The starting design was a 94-residue minibinder that laid its first two helices against a holin from the Terrabacteria group.

Target sequence: MKNQFLFTASGAIGAFLVSAFHFLYGDDPIRYSAILFYLMLIALDWIGGYRASKIDGSYASEYGIKGAFRAVFLLLAPAMGHLIDQILGTPGIVFGFLTAAFALHIWKSMTANIVRAGWGKWVPEWALNTVSDEIEHKIARATKRIQEKEKYLKEDDA

Starting binder: DPTLLDVVFKLVELSFEVDDDDEDFFDVMGAFFALFFSPEIFLDANPENDGNLYDNFNDAAKNGSGGGNAVAASLFRFAASKLDDVAERREKKQ

Folding the sequences together gives this model.
């Protein structure tokens, strides 16, 4: 009877996930592939950011927690677009815009993190030019974190 | 008064500017979740609704003096106010 519970639970989980996906992202089958690709971008950005933070010494434990909140936000942003489309009666205009805008944003962040992680030789020249501002922004943020850590350590020793 | 799309576009603009180590990070995230779970967004229209959920919610809030309707009406305004506060703080930094 343990197999009946596992089979029933697996079927219930699958039905819930399909229903949740259709509620959040709509019924268009092409969106399964689009959201899967979008999730891969989020995962690669998170992995690259973690690696880069460990290399330059800017990592703090709260980075993972804030990263999780950001990941949930990024996942739900296209869903908000789909829900607005249903309110407005439009054919996926807001969903398409938010998905594309955030996908581009995540891609730029992912690419910048890959460069910071020391994997920049895998990044083509045109991509480096596209994300140069984001790379500079992430380096400045990491430097500020390090300076703030040093400031607090000096104050605590006083 | 801001429209739904005005609030959404401001949220998107600020979400691109605010990093996870920024002091405004949790304010922007809080505004997003309040907006997402507001009746204007999360409670998709009943099939009998014409897609004017915002107008229907306002009508219910006017007719109902119950705390539940007042709380739901305040989520959208909370999100809009929070995003305006964040935008003002960031302009002062520049």
């Amino acid at each position: 009877m343990k197999n009946q519970f596992l089979f029933t639970a697996s079927g219930a989980i699958g039905a819930f996930l399909v229903s949740a996906f259709h509620f959040l992202y709509g019924d268009d089958p092409i969106r399964y592939s689009a959201i899967l690709f979008y999730l891969m971008l989020i995962a690669l950005d998170w992995i690259g950011g973690y690696r880069a933070s460990k290399i330059d010494g800017s990592y703090a434990s709260e980075y993972g927690i804030k990263g999780a909140f950001r990941a949930v936000f990024l996942l739900l942003a296209p869903a908000m677009g789909h829900l607005i489309d249903q309110i407005l009666g439009t054919p996926g205009i807001v969903f398409g815009f938010l998905t594309a805008a955030f996908a581009l944003h995540i891609w730029k962040s992912m690419t910048a993190n890959i460069v910071r992680a020391g994997w920049g030789k895998w990044v083509p020249e045109w991509a480096l030019n596209t994300v140069s501002d984001e790379i500079e922004h992430k380096i400045a943020r990491a430097t500020k974190r390090i300076q703030e850590k040093e400031k607090y350590l000096k104050e605590d020793d006083a | 008064d801001p429209t739904l799309l005005d609030v959404v576009f401001k949220l998107v603009e600020l979400s691109f500017e605010v990093d996870d180590d920024d002091e405004d990070f949790f304010d922007v995230m809080g505004a997003f979740f309040a907006l997402f779970f507001s009746p204007e967004i999360f409670l998709d229209a009943n099939p009998e609704n014409d897609g004017n959920l915002y107008d229907n919610f306002n009508d219910a809030a006017k007719n109902g003096s119950g705390g539940g309707n007042a709380v739901a009406a305040s989520l959208f305004r909370f999100a809009a106010s929070k995003l305006d506060d964040v935008a003002e703080r960031r302009e002062k930094k520049q």

All structures and outcomes described here were computed predictions, unchecked by experiment.

The binder's Leu11, Phe32, Phe36 and Ile41 covered a hydrophobic helical surface that included target Phe73, Leu76, Met80 and Leu83. In the loop between the binder's helices, Asp19, Asp20 and Asp21 formed salt bridges with target arginines. Each round mutated the parent, meaning the best binder so far.

## Round 1: F16T/E48D

Binder Phe16, in helix 1, rested on target Ala101, Phe102 and His105, while loop residue Glu48 had no steady partner. With F16T/E48D, predicted binding fell sharply, and the parent stayed. No reliable pose emerged. Threonine covers less surface than phenylalanine, but neither mutation could be blamed alone.

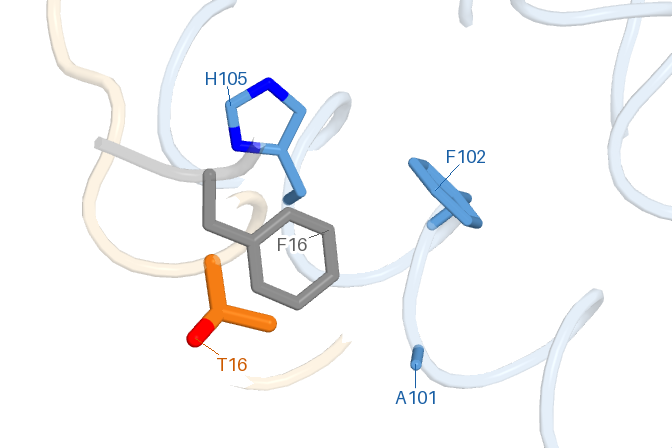
F16T beside target Ala101, Phe102 and His105, with the old side chain gray, the new one orange and target residues blue. These views use one predicted model apiece and draw its polar contacts as dashes; only those that persist from model to model count as bonds in the text.

## Round 2: V18N/F42I

The binder's loop residue Val18 made no lasting contact, and its Phe42, in helix 2, touched target Phe23. The computed verdict was a badly impaired binder, which was dropped. Its placement was uncertain. Losing the aromatic ring or making the loop more polar might have been responsible.

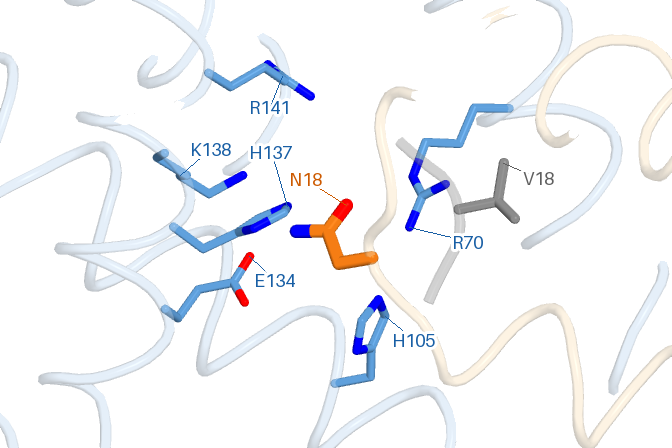
V18N, laid onto the parent's pose, near target Arg70, His137 and Arg141.

## Round 3: V8I/F16L

In binder helix 1, Val8 met target Ile84, and Phe16 met the patch around target Phe102. V8I/F16L was predicted to bind far more weakly and was discarded. It found no dependable position. Both mutations preserved hydrophobicity, suggesting that shape mattered too.

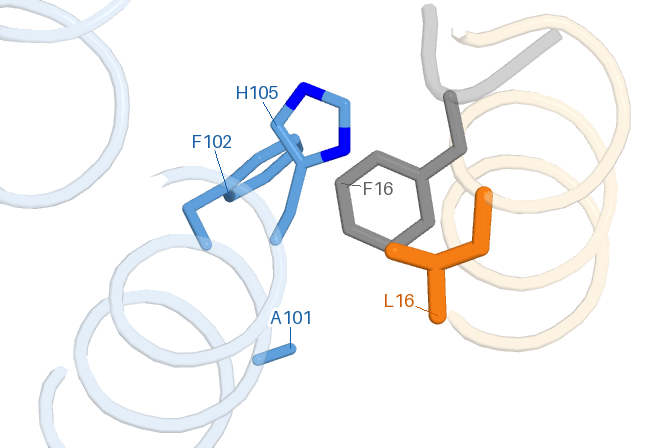
F16L beside target Ala101, Phe102 and His105.

## Round 4: L35A/I41L

In binder helix 2, Leu35 grazed target Met80, while Ile41 lay against target Met80, Leu83 and Ile84. Applying L35A/I41L sent modelled binding steeply down, so the parent remained. The pose was unresolved. A shortened side chain and a shifted branch point could each have loosened the fit around Met80.

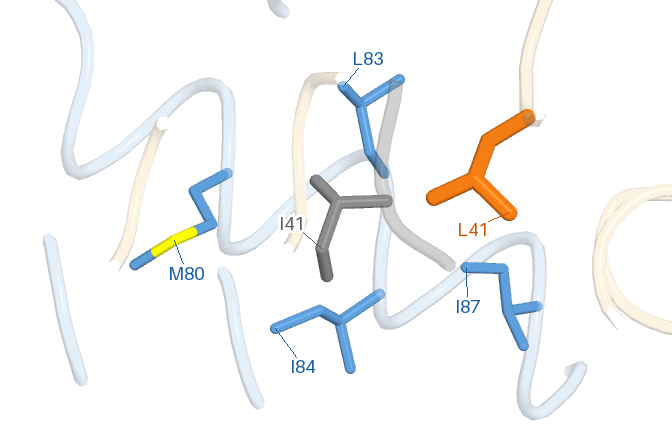
I41L, laid onto the parent's pose, with target Met80, Leu83, Ile84 and Ile87.

## Round 5: F25W/F26D

Binder Phe25 and Phe26, in helix 2, both touched target Lys66 and Phe69, and Phe25 also reached Arg70. The prediction for F25W/F26D was an impaired binder, and it was set aside. It could not be placed reliably. Tryptophan may have been too bulky, although its effect was not separated from the aspartate's.

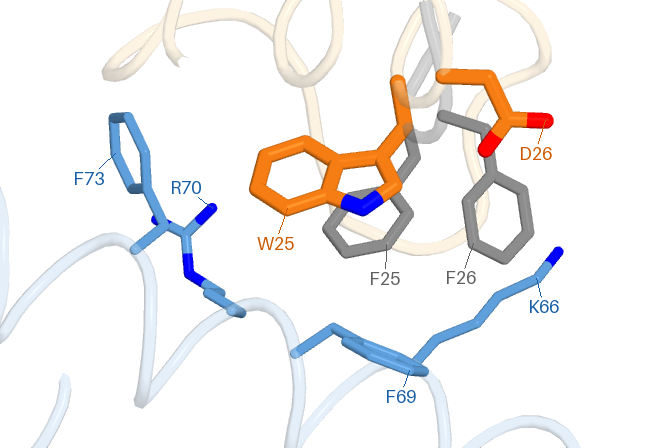
F25W/F26D with target Lys66, Phe69, Arg70 and Phe73.

## Round 6: F9I/F25D

Binder Phe9, in helix 1, brushed target Phe97, while Phe25 leaned on target Lys66, Phe69 and Arg70. F9I/F25D was computed to be much weaker and was dropped. No trustworthy pose resulted. Aspartate complements lysine and arginine in charge, but perhaps could not replace a ring lying along their hydrocarbon stems.

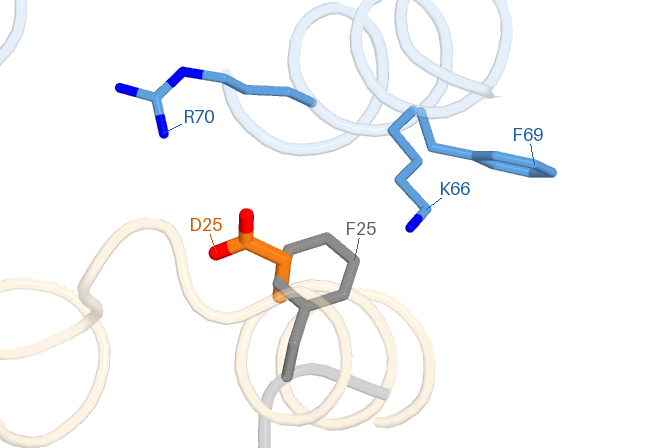
F25D beside target Lys66, Phe69 and Arg70.

## Round 7: F9L/D20N

Binder Phe9 lightly touched target Phe97. Loop residue Asp20 contacted target Tyr63, made a backbone hydrogen bond with Lys66, and paired with Arg141 and Arg145. With F9L/D20N, expected binding dropped greatly, and the parent stayed. The geometry was uncertain. Neutral asparagine cannot form salt bridges, though losing the Phe9 ring, as in round 6, was another possible cause.

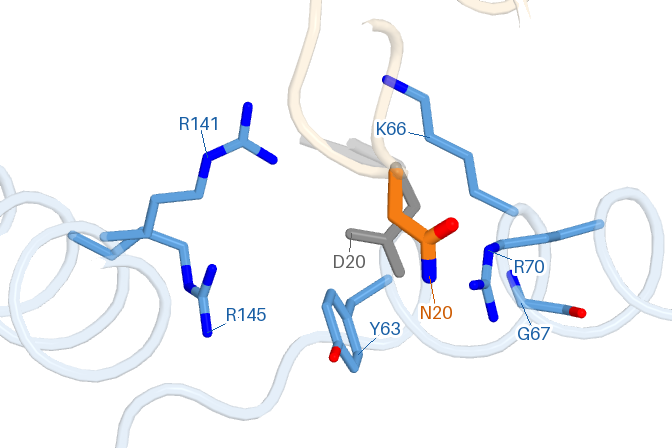
D20N among target Tyr63, Lys66, Arg141 and Arg145.

## Round 8: F16T/E40L

Binder Phe16 sat on target Ala101, Phe102 and His105, while Glu40, in helix 2, skimmed target Ile87. The computed verdict on F16T/E40L was an improved binder, which became the parent.

Thr16 only grazed target His105, but Leu40 settled on target Leu83. Binder Leu4 gained target Ile84 and Ile87, and binder Pro39 gained Ile87, while Ile41 lost its contacts. Since F16T had also appeared in the round 1 loss, the likelier source of improvement was replacing a charge with leucine beside a nonpolar surface.

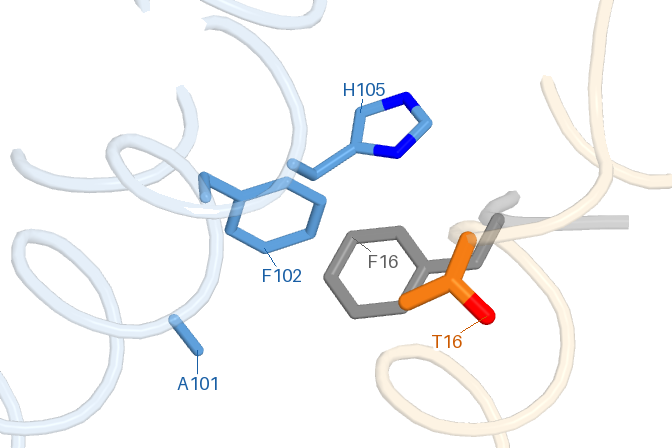
F16T with target Ala101, Phe102 and His105.

## Round 9: T16S/L40R

In the new parent, Thr16 brushed target His105 and Leu40 covered target Leu83. T16S/L40R was predicted to be weaker and was not kept. Ser16 had no steady partner, while Arg40 reached target Phe23 and Leu83. Binder Asp21 gained a salt bridge to target Arg141, but Asp20 lost its backbone hydrogen bond with target Lys66. Position 40 may have favored a nonpolar residue over either charge, though serine could also have contributed.

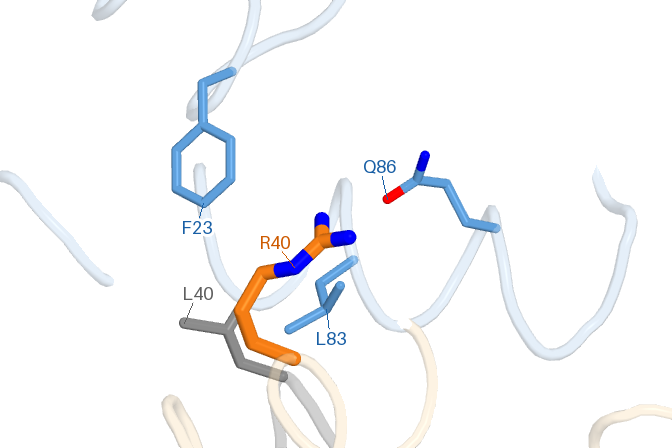
L40R near target Phe23, Leu83 and Gln86.

## Round 10: V8I/F33I

Binder Val8 touched target Ile84, and Phe33, in helix 2, covered target Val72 and Leu76. Introducing V8I/F33I cut predicted binding severely, leaving the parent in place. No clear pose was obtained. Both variants carrying V8I fared badly, hinting at limited room there, but neither isolated it.

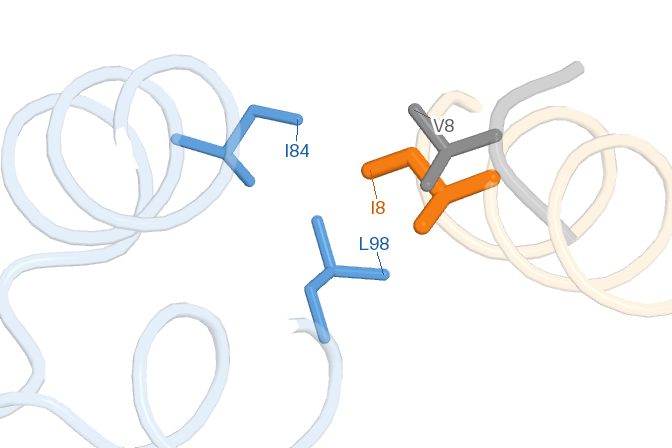
V8I beside target Ile84 and Leu98.

## Round 11: L11F/S15A

In binder helix 1, Leu11 met target Met80, and Ser15 met target Phe73 and Phe102. L11F/S15A was modelled as an improved binder and became the parent.

Phe11 spanned target Phe73, Met80 and Phe102. Binder Ala15 kept the Phe102 contact, and Thr16 gained one. The ring plausibly filled space between the target's aromatics, while alanine removed a hydroxyl from oily surroundings. Either or both could have helped.

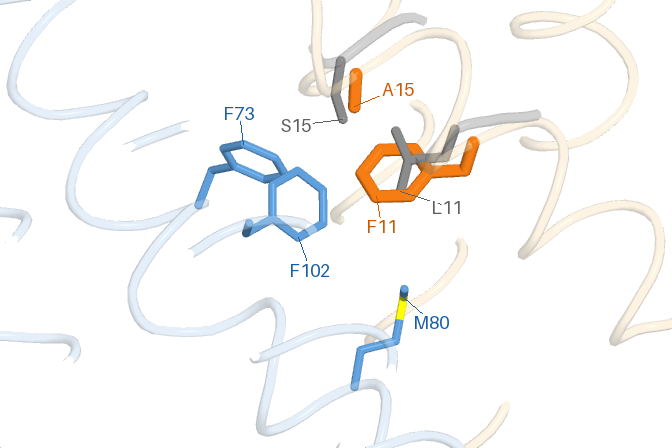
L11F/S15A against target Phe73, Met80 and Phe102.

## Round 12: F36L/L43K

In binder helix 2, Phe36 lay across target Leu76, Ala79, Met80 and Leu83, and Leu43 across target Leu83, Gln86 and Ile87. F36L/L43K was a far weaker binder in the prediction and was discarded. Leu36 retained only Met80 and Leu83, and Lys43 only Ile87. Binder Leu4 and Leu5 also lost contacts. A smaller side chain and a new charge probably eroded the hydrophobic cover.

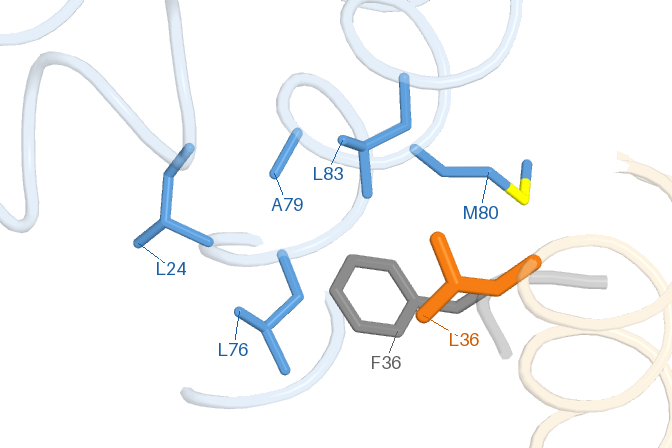
F36L with target Leu76, Ala79, Met80 and Leu83.

## Round 13: A15V/D44E

Binder Ala15 touched target Phe102, while Asp44, in helix 2, had no regular partner. With A15V/D44E, computed binding went far down, and the parent stayed. Val15 reached target Phe73 as well as Phe102, and Glu44 remained unengaged. However, binder Phe9 lost target Phe97, and Thr16 lost target Phe102 and His105. Branched valine may have wedged helix 1 away.

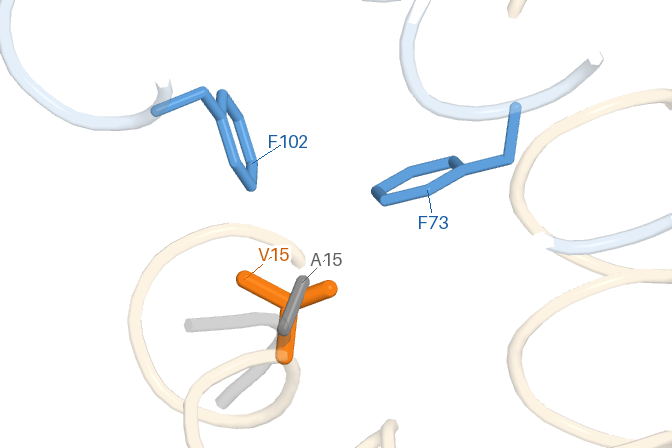
A15V beside target Phe73 and Phe102.

## Round 14: F42K/L53M

Binder Phe42, in helix 2, and Leu53, in helix 3, both rested on target Ile87. The predicted verdict was an impaired binder, which was dropped. Met53 held that contact, but Lys42 did not. Binder Pro39 gained target Leu83, while Asp19 approached the similarly charged target Glu134. The lost ring contact or that repulsion might explain the decline.

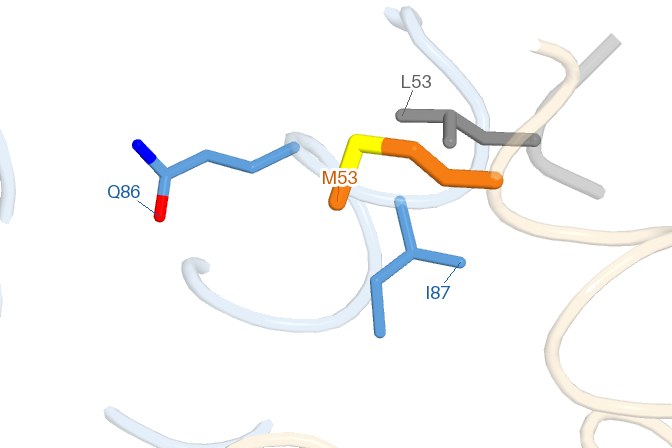
L53M near target Gln86 and Ile87.

## Round 15: F26D/F36Y

Binder Phe26 touched target Lys66 and Phe69, and Phe36 covered target Leu76, Ala79, Met80 and Leu83. F26D/F36Y was predicted to be stronger and became the parent.

Tyr36 preserved the ring's contacts, whereas Asp26 only skimmed Lys66, and binder Phe25 lost target Phe69. Farther away, binder Thr3 gained a hydrogen bond to target Glu150, and Leu5 met target Ile146 and Glu150. Aspartate may have suited the nearby lysine, but the local contacts did not clearly explain the gain.

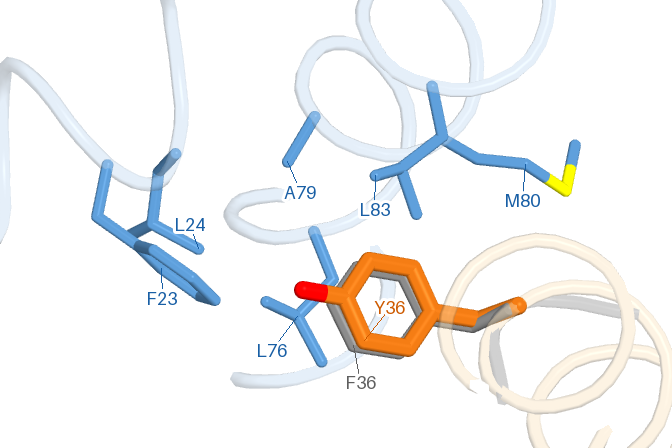
F36Y, with the old binder laid onto the new pose, beside target Leu76, Ala79, Met80 and Leu83.

## What the predictions favored

The best design came from round 15 and carried L11F/S15A/F16T/F26D/F36Y/E40L. It was predicted to bind far better than the start, with a confidently modelled interface.

Final binder: DPTLLDVVFKFVELATEVDDDDEDFDDVMGAFFALYFSPLIFLDANPENDGNLYDNFNDAAKNGSGGGNAVAASLFRFAASKLDDVAERREKKQ

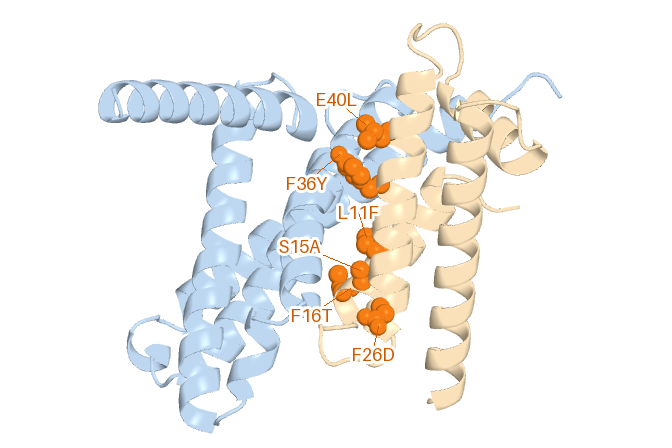
The final complex, with the target pale blue, the binder pale orange and side chains changed from the start as orange spheres.

The predictions favored broad hydrophobic coverage of the target from Phe73 to Ile87, extending to Phe102. On the binder, that meant aromatic rings at 11, 32 and 36 around target Met80, leucines at 40 and 43 against target Leu83, and Phe42 against target Ile87. Small alanine suited position 15 alongside Phe11. Binder Thr3 and Tyr54 supplied hydrogen bonds to target Glu150, and Asp19 paired with target Arg70.

Binder positions 16 and 26 could give up their rings, given suitable accompanying mutations. The predictions argued against enlarging Val8 or Ala15, putting charge at 40, 42 or 43, neutralizing Asp20, or removing the rings at 9, 25, 33 and 36. Because mutations always came in pairs, each of these single-position preferences remained an inference.